The starting design is a 122-residue nanobody set against a PqqD family protein from Micrococcus.

Target sequence: MSDAEHPPFAQAPAARAWRVAPTTAWVRSGEHQVTVMDLDEGNPQVLSPTGSAVWELLLDGRTPEDDLAADPPKPVEEEALCGAVAEAFGVDVEVVAADTRAFLGMLAGHRLVVPAVLP

Starting nanobody: QVQLVESGGGLVQAGGSLRLSCAASGSIFNIALMGWYRQAPGKQRELVAVILSDGDPVYADSVEGRSTISSDNAKNTVYLQLSSLKPEDTAVYYCNALVEDPENPDDYRDYWGQGTQVTVSS

The predicted pose of the binder on its target:
Amino acid sequence: MSDAEHPPFAQAPAARAWRVAPTTAWVRSGEHQVTVMDLDEGNPQVLSPTGSAVWELLLDGRTPEDDLAADPPKPVEEEALCGAVAEAFGVDVEVVAADTRAFLGMLAGHRLVVPAVLP
Amino acid sequence: QVQLVESGGGLVQAGGSLRLSCAASGSIFNIALMGWYRQAPGKQRELVAVILSDGDPVYADSVEGRSTISSDNAKNTVYLQLSSLKPEDTAVYYCNALVEDPENPDDYRDYWGQGTQVTVSS
Repeated sequence: MSDAEHPPFAQAPAARAWRVAPTTAWVRSGEHQVTVMDLDEGNPQVLSPTGSAVWELLLDGRTPEDDLAADPPKPVEEEALCGAVAEAFGVDVEVVAADTRAFLGMLAGHRLVVPAVLP
Repeated sequence: QVQLVESGGGLVQAGGSLRLSCAASGSIFNIALMGWYRQAPGKQRELVAVILSDGDPVYADSVEGRSTISSDNAKNTVYLQLSSLKPEDTAVYYCNALVEDPENPDDYRDYWGQGTQVTVSS
């Protein structure tokens, strides 16, 4: 019975979290705008105002000059990121949750964030 | 060690369809996500689609509406269905897996397949 409940993909816990990849470079490129790039791939991504707010939450006060490998931000729960987006738009979280998850998945595809499992 | 083997590429006419497969094998324990990327001659590798551990798909704008990523966990395999193919979809398509270490969940290992050629003729 236990073998059937351990698929090749990690079984996502209810509280999936995200953290910034330590090889990411970023700058504040405008009012409420962040531009990010994976140093290995070299493809800059200009984030929307909402995406920039999510990014700032993941950074937890770090600046582009900080060494993320030496002092990494703690992972942030996906539900908290969705809540922050909802607050920024002044809407209920269920209105933005799917788009926020899709945005995080896109960042992961660009190696700018990685999923994390909280202890 | 994880190995990824892509298959299903080939020559197809514009407007046609292909299904790419990526079979994962080896010391598989936790795959956090899998994705498909492509690289056309003289261009940088670009994201096509990813599938998260809960099965949620994410697509790049260039293929949205023309592609479907899915998984078959019993076979450790991820699929990319491409339809309405255009000549600009010509590229080598690569499978990628991000595999977490169960003893150190902040440690991920990144695995790439060898690639499969997709060529779309006009």

The nanobody sits on the target using its framework and all three binding loops, CDR1 to CDR3. Residues are numbered sequentially along each chain, not by an antibody scheme. In CDR1, Ile31 and Met34 rest against target Phe9. In CDR2, Leu52 meets target Trp18, and Asp54 pairs with target Arg16. CDR3 covers target Val114 and Pro115 and forms salt bridges with target Arg19 and Arg111, while framework Tyr37 and Leu47 lie over a target helix at Gly109.

The structures, and every verdict on whether a mutation strengthens, weakens or maintains binding, come from computation rather than experiment. Each candidate is built on and compared with the incumbent, the best design so far.

## Candidate 1

In CDR3, Leu98 touches target Val114, while Tyr108 lies against target Val114 and Pro115 and hydrogen-bonds to the latter's backbone. What does Leu98Ser/Tyr108Met do?

Prediction: The pair is very harmful, and no reliable bound arrangement emerges. Shrinking the leucine and removing the aromatic ring probably strips cover from a nonpolar patch, though the two effects cannot be separated.

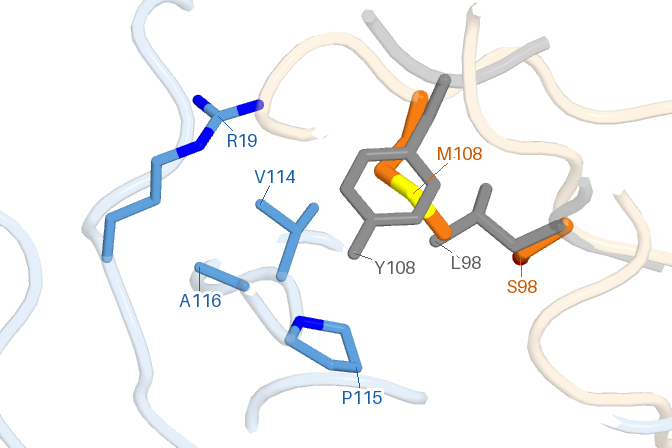
Leu98Ser/Tyr108Met is overlaid on the earlier pose near target Arg19, Val114, Pro115 and Ala116, with old side chains gray, new ones orange and target residues blue. Only one of the repeated predictions is pictured each time, with dashes for its possible hydrogen bonds; the description keeps to bonds found in a majority of the models.

## Candidate 2

Asp56 in CDR2 has no steady partner on the target. How does Asp56Leu fare?

Prediction: It is helpful, and this candidate becomes the incumbent. Leu56 settles against target Arg101, plausibly using the hydrocarbon stretch of the arginine side chain. Binder Ser53 also reaches target Phe9, and binder Leu33 trades target Pro115 for Ala108.

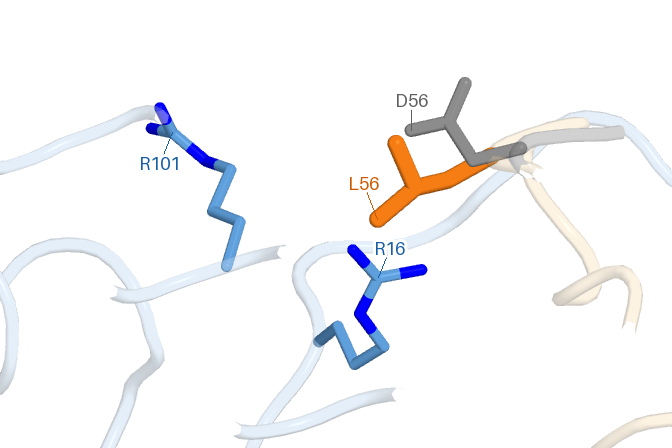
Asp56Leu is shown with target Arg16 and Arg101.

## Candidate 3

In the incumbent, CDR2's Leu52 nestles against target Arg16 and Trp18. What follows from Leu52Phe?

Prediction: The mutation is strongly harmful, leaving the nanobody without a convincing placement. A rigid ring may be too bulky for the space leucine fills.

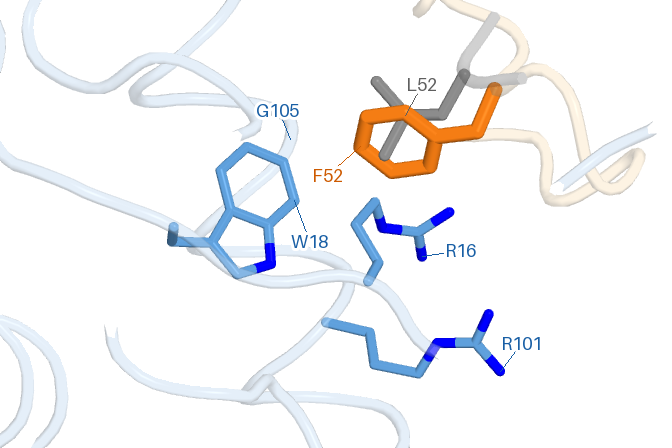
Leu52Phe appears among target Arg16, Trp18, Arg101 and Gly105.

## Candidate 4

Binder Leu56 leans on target Arg101, and binder Leu98 now on target Arg111. What about Leu56Ile/Leu98Asp?

Prediction: Together they are very harmful, and no pose can be trusted. Aspartate might seem a natural partner for arginine, but it removes nonpolar surface and may bury a charge. The reshaped side chain at position 56 could also contribute.

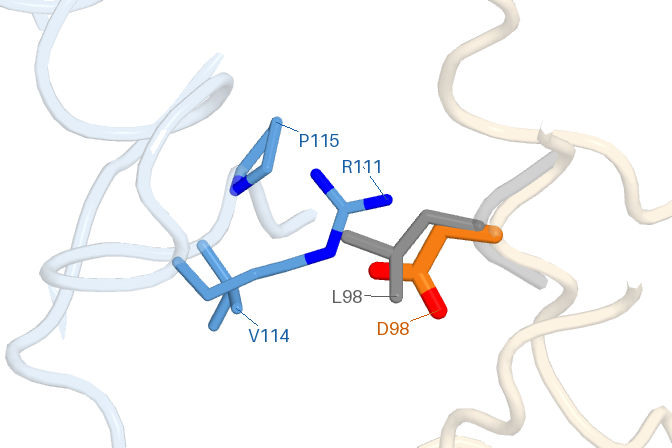
Leu98Asp is laid onto the earlier pose beside target Arg111, Val114 and Pro115.

## Candidate 5

Ser27 in CDR1 makes no lasting contact, whereas binder Leu52 touches target Arg16 and Trp18. How does Ser27Lys/Leu52Val compare?

Prediction: This combination is harmful. Lys27 stays free, and Val52 keeps only target Trp18. The salt bridge from binder Asp54 to target Arg16 disappears, as does binder Leu56's contact with target Arg101. The losses cluster in CDR2, suggesting that valine is too short, although it is not tested alone.

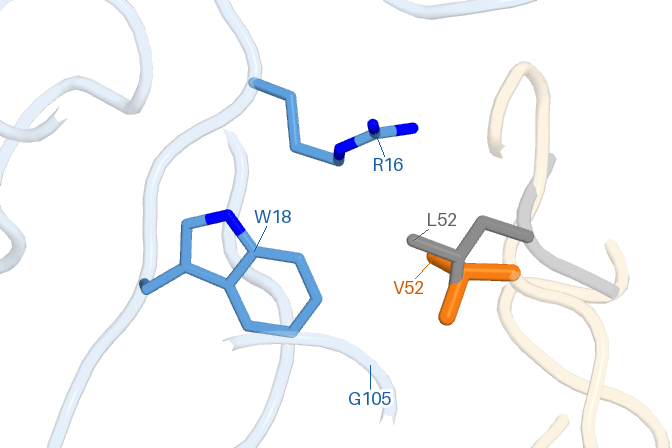
Leu52Val is drawn with target Arg16, Trp18 and Gly105.

## Candidate 6

Val50 in CDR2 only grazes target Gly105 and Gly109. Does Val50Thr make a difference?

Prediction: It is harmful. Thr50 grazes the same glycines, while binder Leu33 loses target Ala108. A hydroxyl may be poorly accommodated beside this helix, but the contacts explain little.

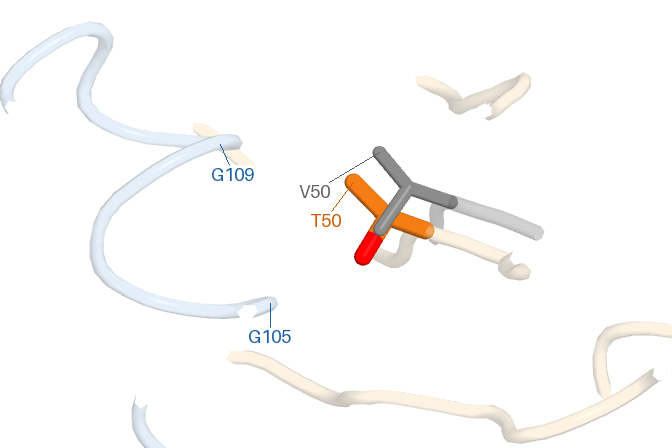
Val50Thr is shown beside target Gly105 and Gly109.

## Candidate 7

Asp106 in CDR3 forms a salt bridge with target Arg19. What happens when Asp106Glu lengthens it?

Prediction: The change is harmless but brings no gain, so the incumbent stays. A backbone hydrogen bond to target Arg19 stands in place of the salt bridge, and binder Asn73 touches target Pro8. This particular charge pair seems dispensable.

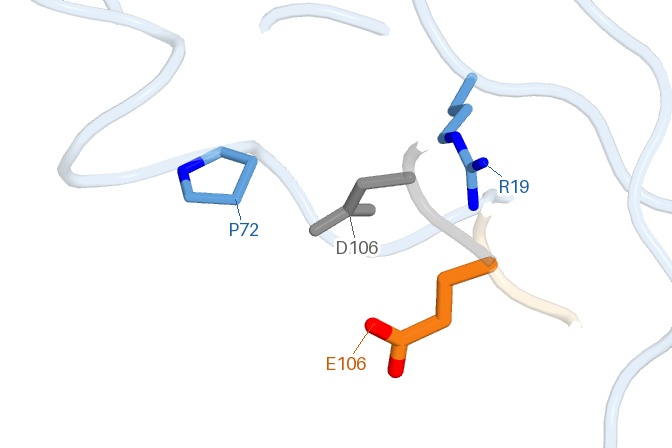
Asp106Glu appears with target Arg19 and Pro72.

## Candidate 8

Ile51 in CDR2 rests on target Phe9, and binder Asp106 pairs with target Arg19. What is the effect of Ile51Tyr/Asp106Glu?

Prediction: The effect is harmful. Tyr51 has no steady contact, binder Ser53 also leaves target Phe9, and binder Tyr108 leaves target Val114. Glu106 again makes its backbone bond, and new framework contacts with target Pro8, Glu41 and Gly109 do not compensate. Since Asp106Glu alone is harmless, the bulky tyrosine is the likely cause.

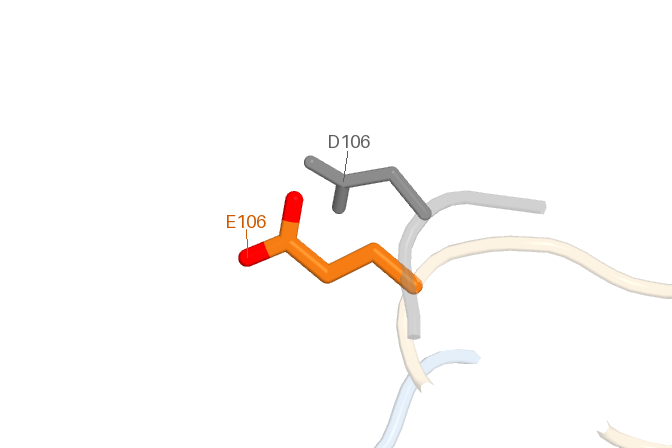
Asp106Glu is shown with the old binder laid onto the new pose and no target residue near enough to draw.

## Candidate 9

Binder Leu52 lies against target Arg16 and Trp18, and Asn96 in CDR3 hydrogen-bonds to target Arg111. Where does Leu52Ile/Asn96Leu lead?

Prediction: It is severely harmful, with no dependable pose. Leucine's side chain cannot replace asparagine's hydrogen bond, and isoleucine branches closer to the backbone than leucine does. Either change could be responsible.

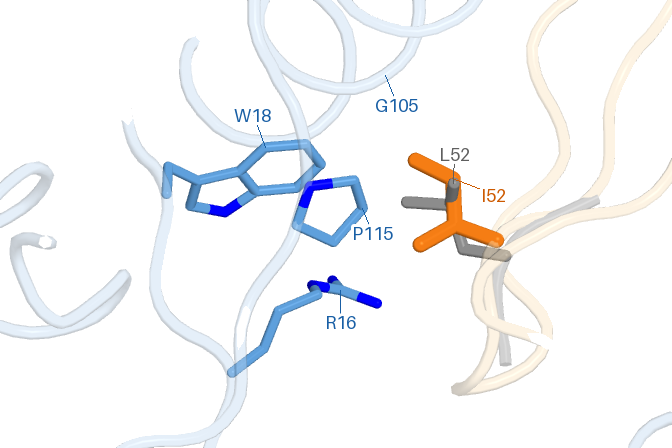
Leu52Ile is overlaid on the earlier pose with target Arg16, Trp18, Gly105 and Pro115.

## Candidate 10

Ile28 in CDR1 just brushes target His6. How does Ile28Leu turn out?

Prediction: The swap is harmless and is not carried forward. Leu28 brushes target Pro7 instead, apparently exchanging one marginal contact for another.

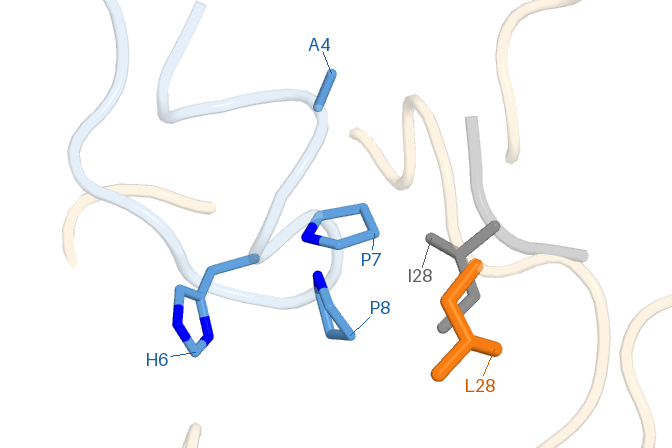
Ile28Leu is drawn near target Ala4, His6, Pro7 and Pro8.

## Candidate 11

Binder Ile28 still skims target His6. What if Ile28Phe puts a ring there?

Prediction: This too is harmless, and the incumbent stands. Phe28 finds no steady partner, and binder Leu47 loses target Met106 at no evident cost. The side chain at position 28 seems to contribute little.

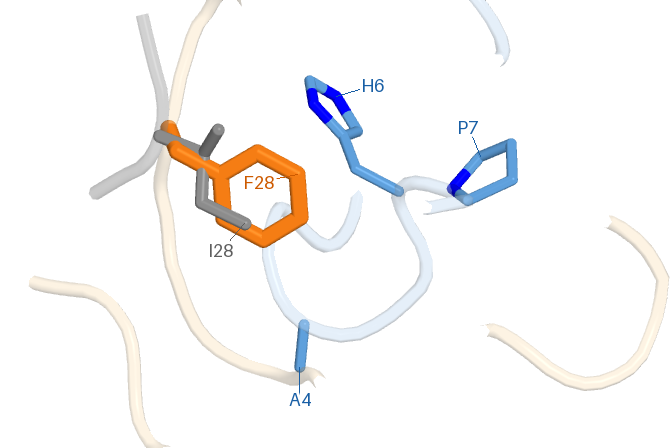
Ile28Phe is shown with target Ala4, His6 and Pro7.

## Candidate 12

Gly26 in CDR1 has no regular contact, while Asp110 in CDR3 forms a salt bridge with target Arg111. What does Gly26Thr/Asp110Leu bring?

Prediction: The result is very harmful. Thr26 remains unengaged. Leu110 touches target Arg111 but cannot balance its charge, and binder Tyr37 and Asn96 lose their hydrogen bonds to that arginine. Asp110 probably anchors a polar network, though losing glycine's flexibility could also matter.

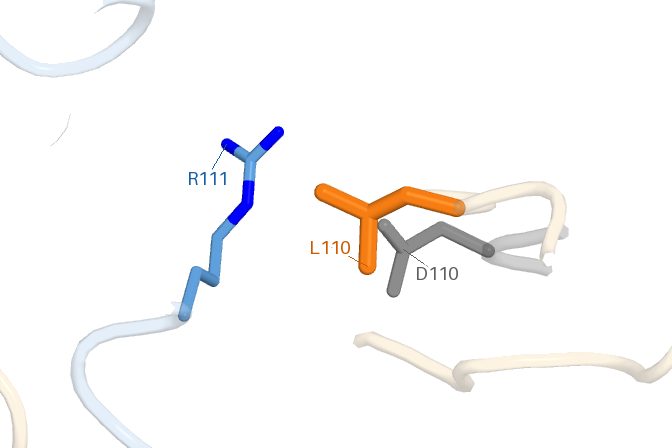
Asp110Leu appears beside target Arg111.

## Candidate 13

Asp54 in CDR2 makes a salt bridge with target Arg16, and Glu103 in CDR3 has no stable partner. How does Asp54Asn/Glu103Asp fare?

Prediction: Though chemically modest, the pair is strongly harmful, and the nanobody's placement becomes uncertain. Neutralizing the partner of target Arg16 is the likelier explanation, but no candidate isolates it.

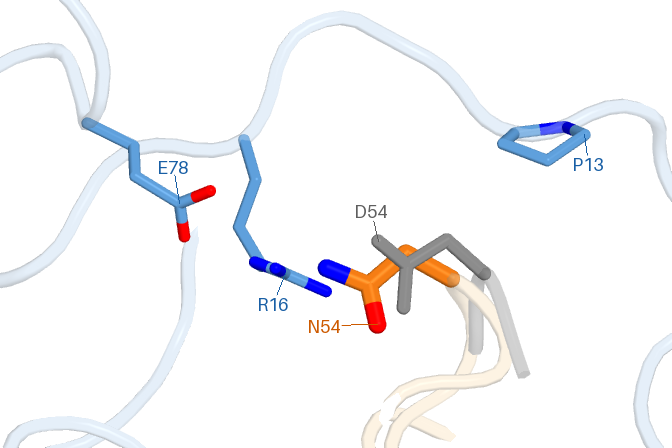
Asp54Asn is laid onto the earlier pose near target Pro13, Arg16 and Glu78.

## Candidate 14

Binder Ile51 presses against target Phe9. What comes of Ile51Asn?

Prediction: It is harmful. Asn51 only skims target Pro7. Binder Ser53 loses target Phe9 and binder Ala32 loses target Pro115, although binder Asn73 gains target Pro8. Taken with the tyrosine result, this suggests that the site prefers a compact, nonpolar side chain.

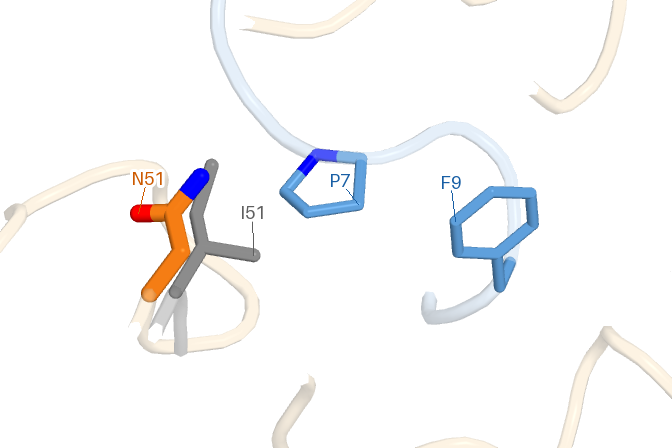
Ile51Asn is drawn with target Pro7 and Phe9.

## Candidate 15

In CDR3, Asp106 pairs with target Arg19, and Tyr108 covers target Val114. What does Asp106Gly/Tyr108Trp do?

Prediction: The pair is harmful, and the pose shifts. Trp108 lies on target Gly105, Met106 and Gly109, binder Gly106 grazes target Met106, and binder Leu47 loses target Gly109. The larger ring and lost salt bridge may together favor a poorer arrangement.

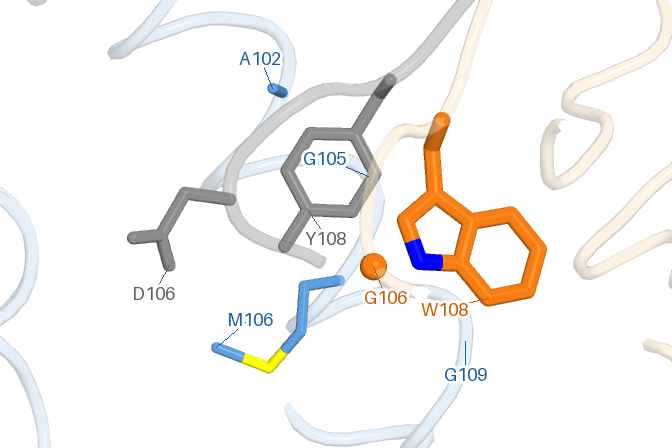
Asp106Gly/Tyr108Trp is shown near target Ala102, Gly105, Met106 and Gly109, with the old binder laid onto the new pose.

## Candidate 16

Ala32 in CDR1 sits against target Pro115, while Arg109 in CDR3 has no consistent contact. How does Ala32Leu/Arg109Lys compare?

Prediction: The pair is helpful, and both mutations enter the incumbent. Leu32 only brushes target Pro115, and Lys109 stays free. Binder Leu33 returns from target Ala108 to Pro115, and binder Asn73 gains target Pro8. CDR1 may be seated better, but the contacts do not clearly explain the gain or credit either mutation.

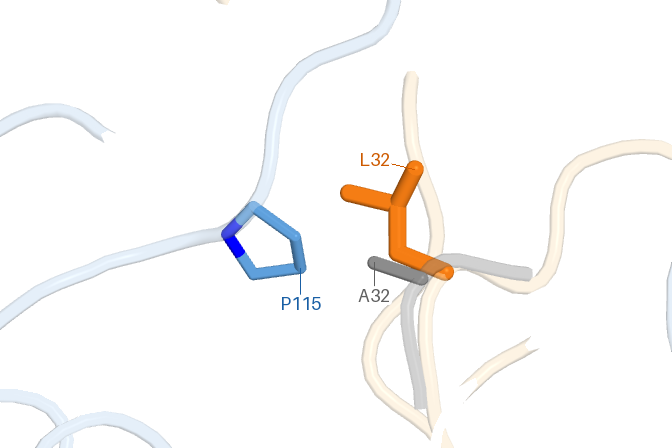
Ala32Leu appears beside target Pro115.

## Candidate 17

Ile31 in CDR1 rests against target Phe9. What happens when Ile31Gly removes its side chain?

Prediction: The removal is harmless, and the incumbent is retained. Gly31 makes a backbone hydrogen bond to target Gln11, binder Ile28 bonds backbone to backbone with target Pro8 and Ala10, and binder Ser27 touches target Ala10. These gains plausibly offset the lost packing.

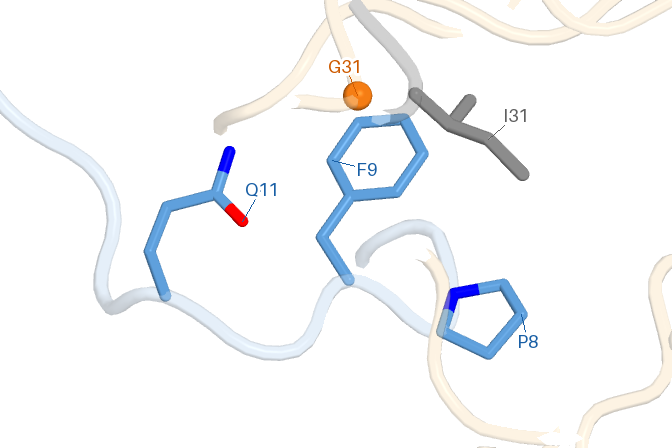
Ile31Gly is shown with target Pro8, Phe9 and Gln11.

## The final design and what the target wants

The best design is candidate 16, which carries Ala32Leu/Asp56Leu/Arg109Lys. It is predicted to bind far better than the start, with moderate confidence in the modelled interface.

Final nanobody: QVQLVESGGGLVQAGGSLRLSCAASGSIFNILLMGWYRQAPGKQRELVAVILSDGLPVYADSVEGRSTISSDNAKNTVYLQLSSLKPEDTAVYYCNALVEDPENPDDYKDYWGQGTQVTVSS

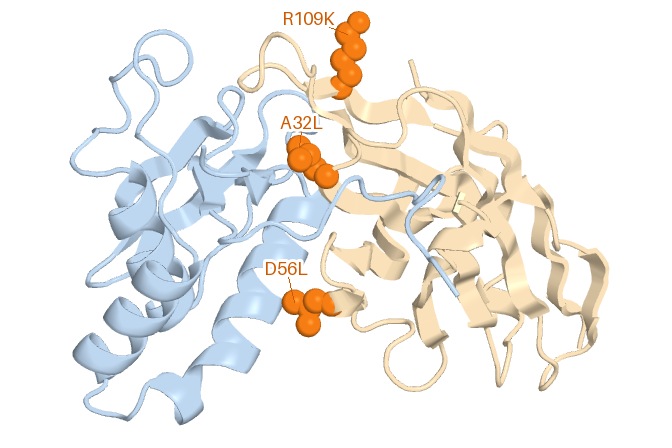
The whole final complex has the target in pale blue, the binder in pale orange and the Ala32Leu/Asp56Leu/Arg109Lys side chains as orange spheres.

The predictions favor well-fitted nonpolar side chains in CDR2: Ile51 near target Phe9, Leu52 against target Arg16 and Trp18, and Leu56 along target Arg101. They also favor keeping binder Val50 beside the target helix, and adopting Leu32 with Lys109 as a pair.

On the less direct evidence of paired mutations, they favor acids at binder positions 54 and 110, facing target Arg16 and Arg111, with binder Asn96 hydrogen-bonding to the latter. The same kind of evidence supports binder Leu98 and Tyr108 over target Val114. Binder positions 28 and 31 tolerate the changes tried, and position 106 accepts glutamate.

The predictions argue against resizing binder Leu52, making positions 50, 51 or 98 polar, and removing the charge at 54 or 110. Nor does a target arginine always call for an acid: beside target Arg101, leucine is predicted to serve better than aspartate.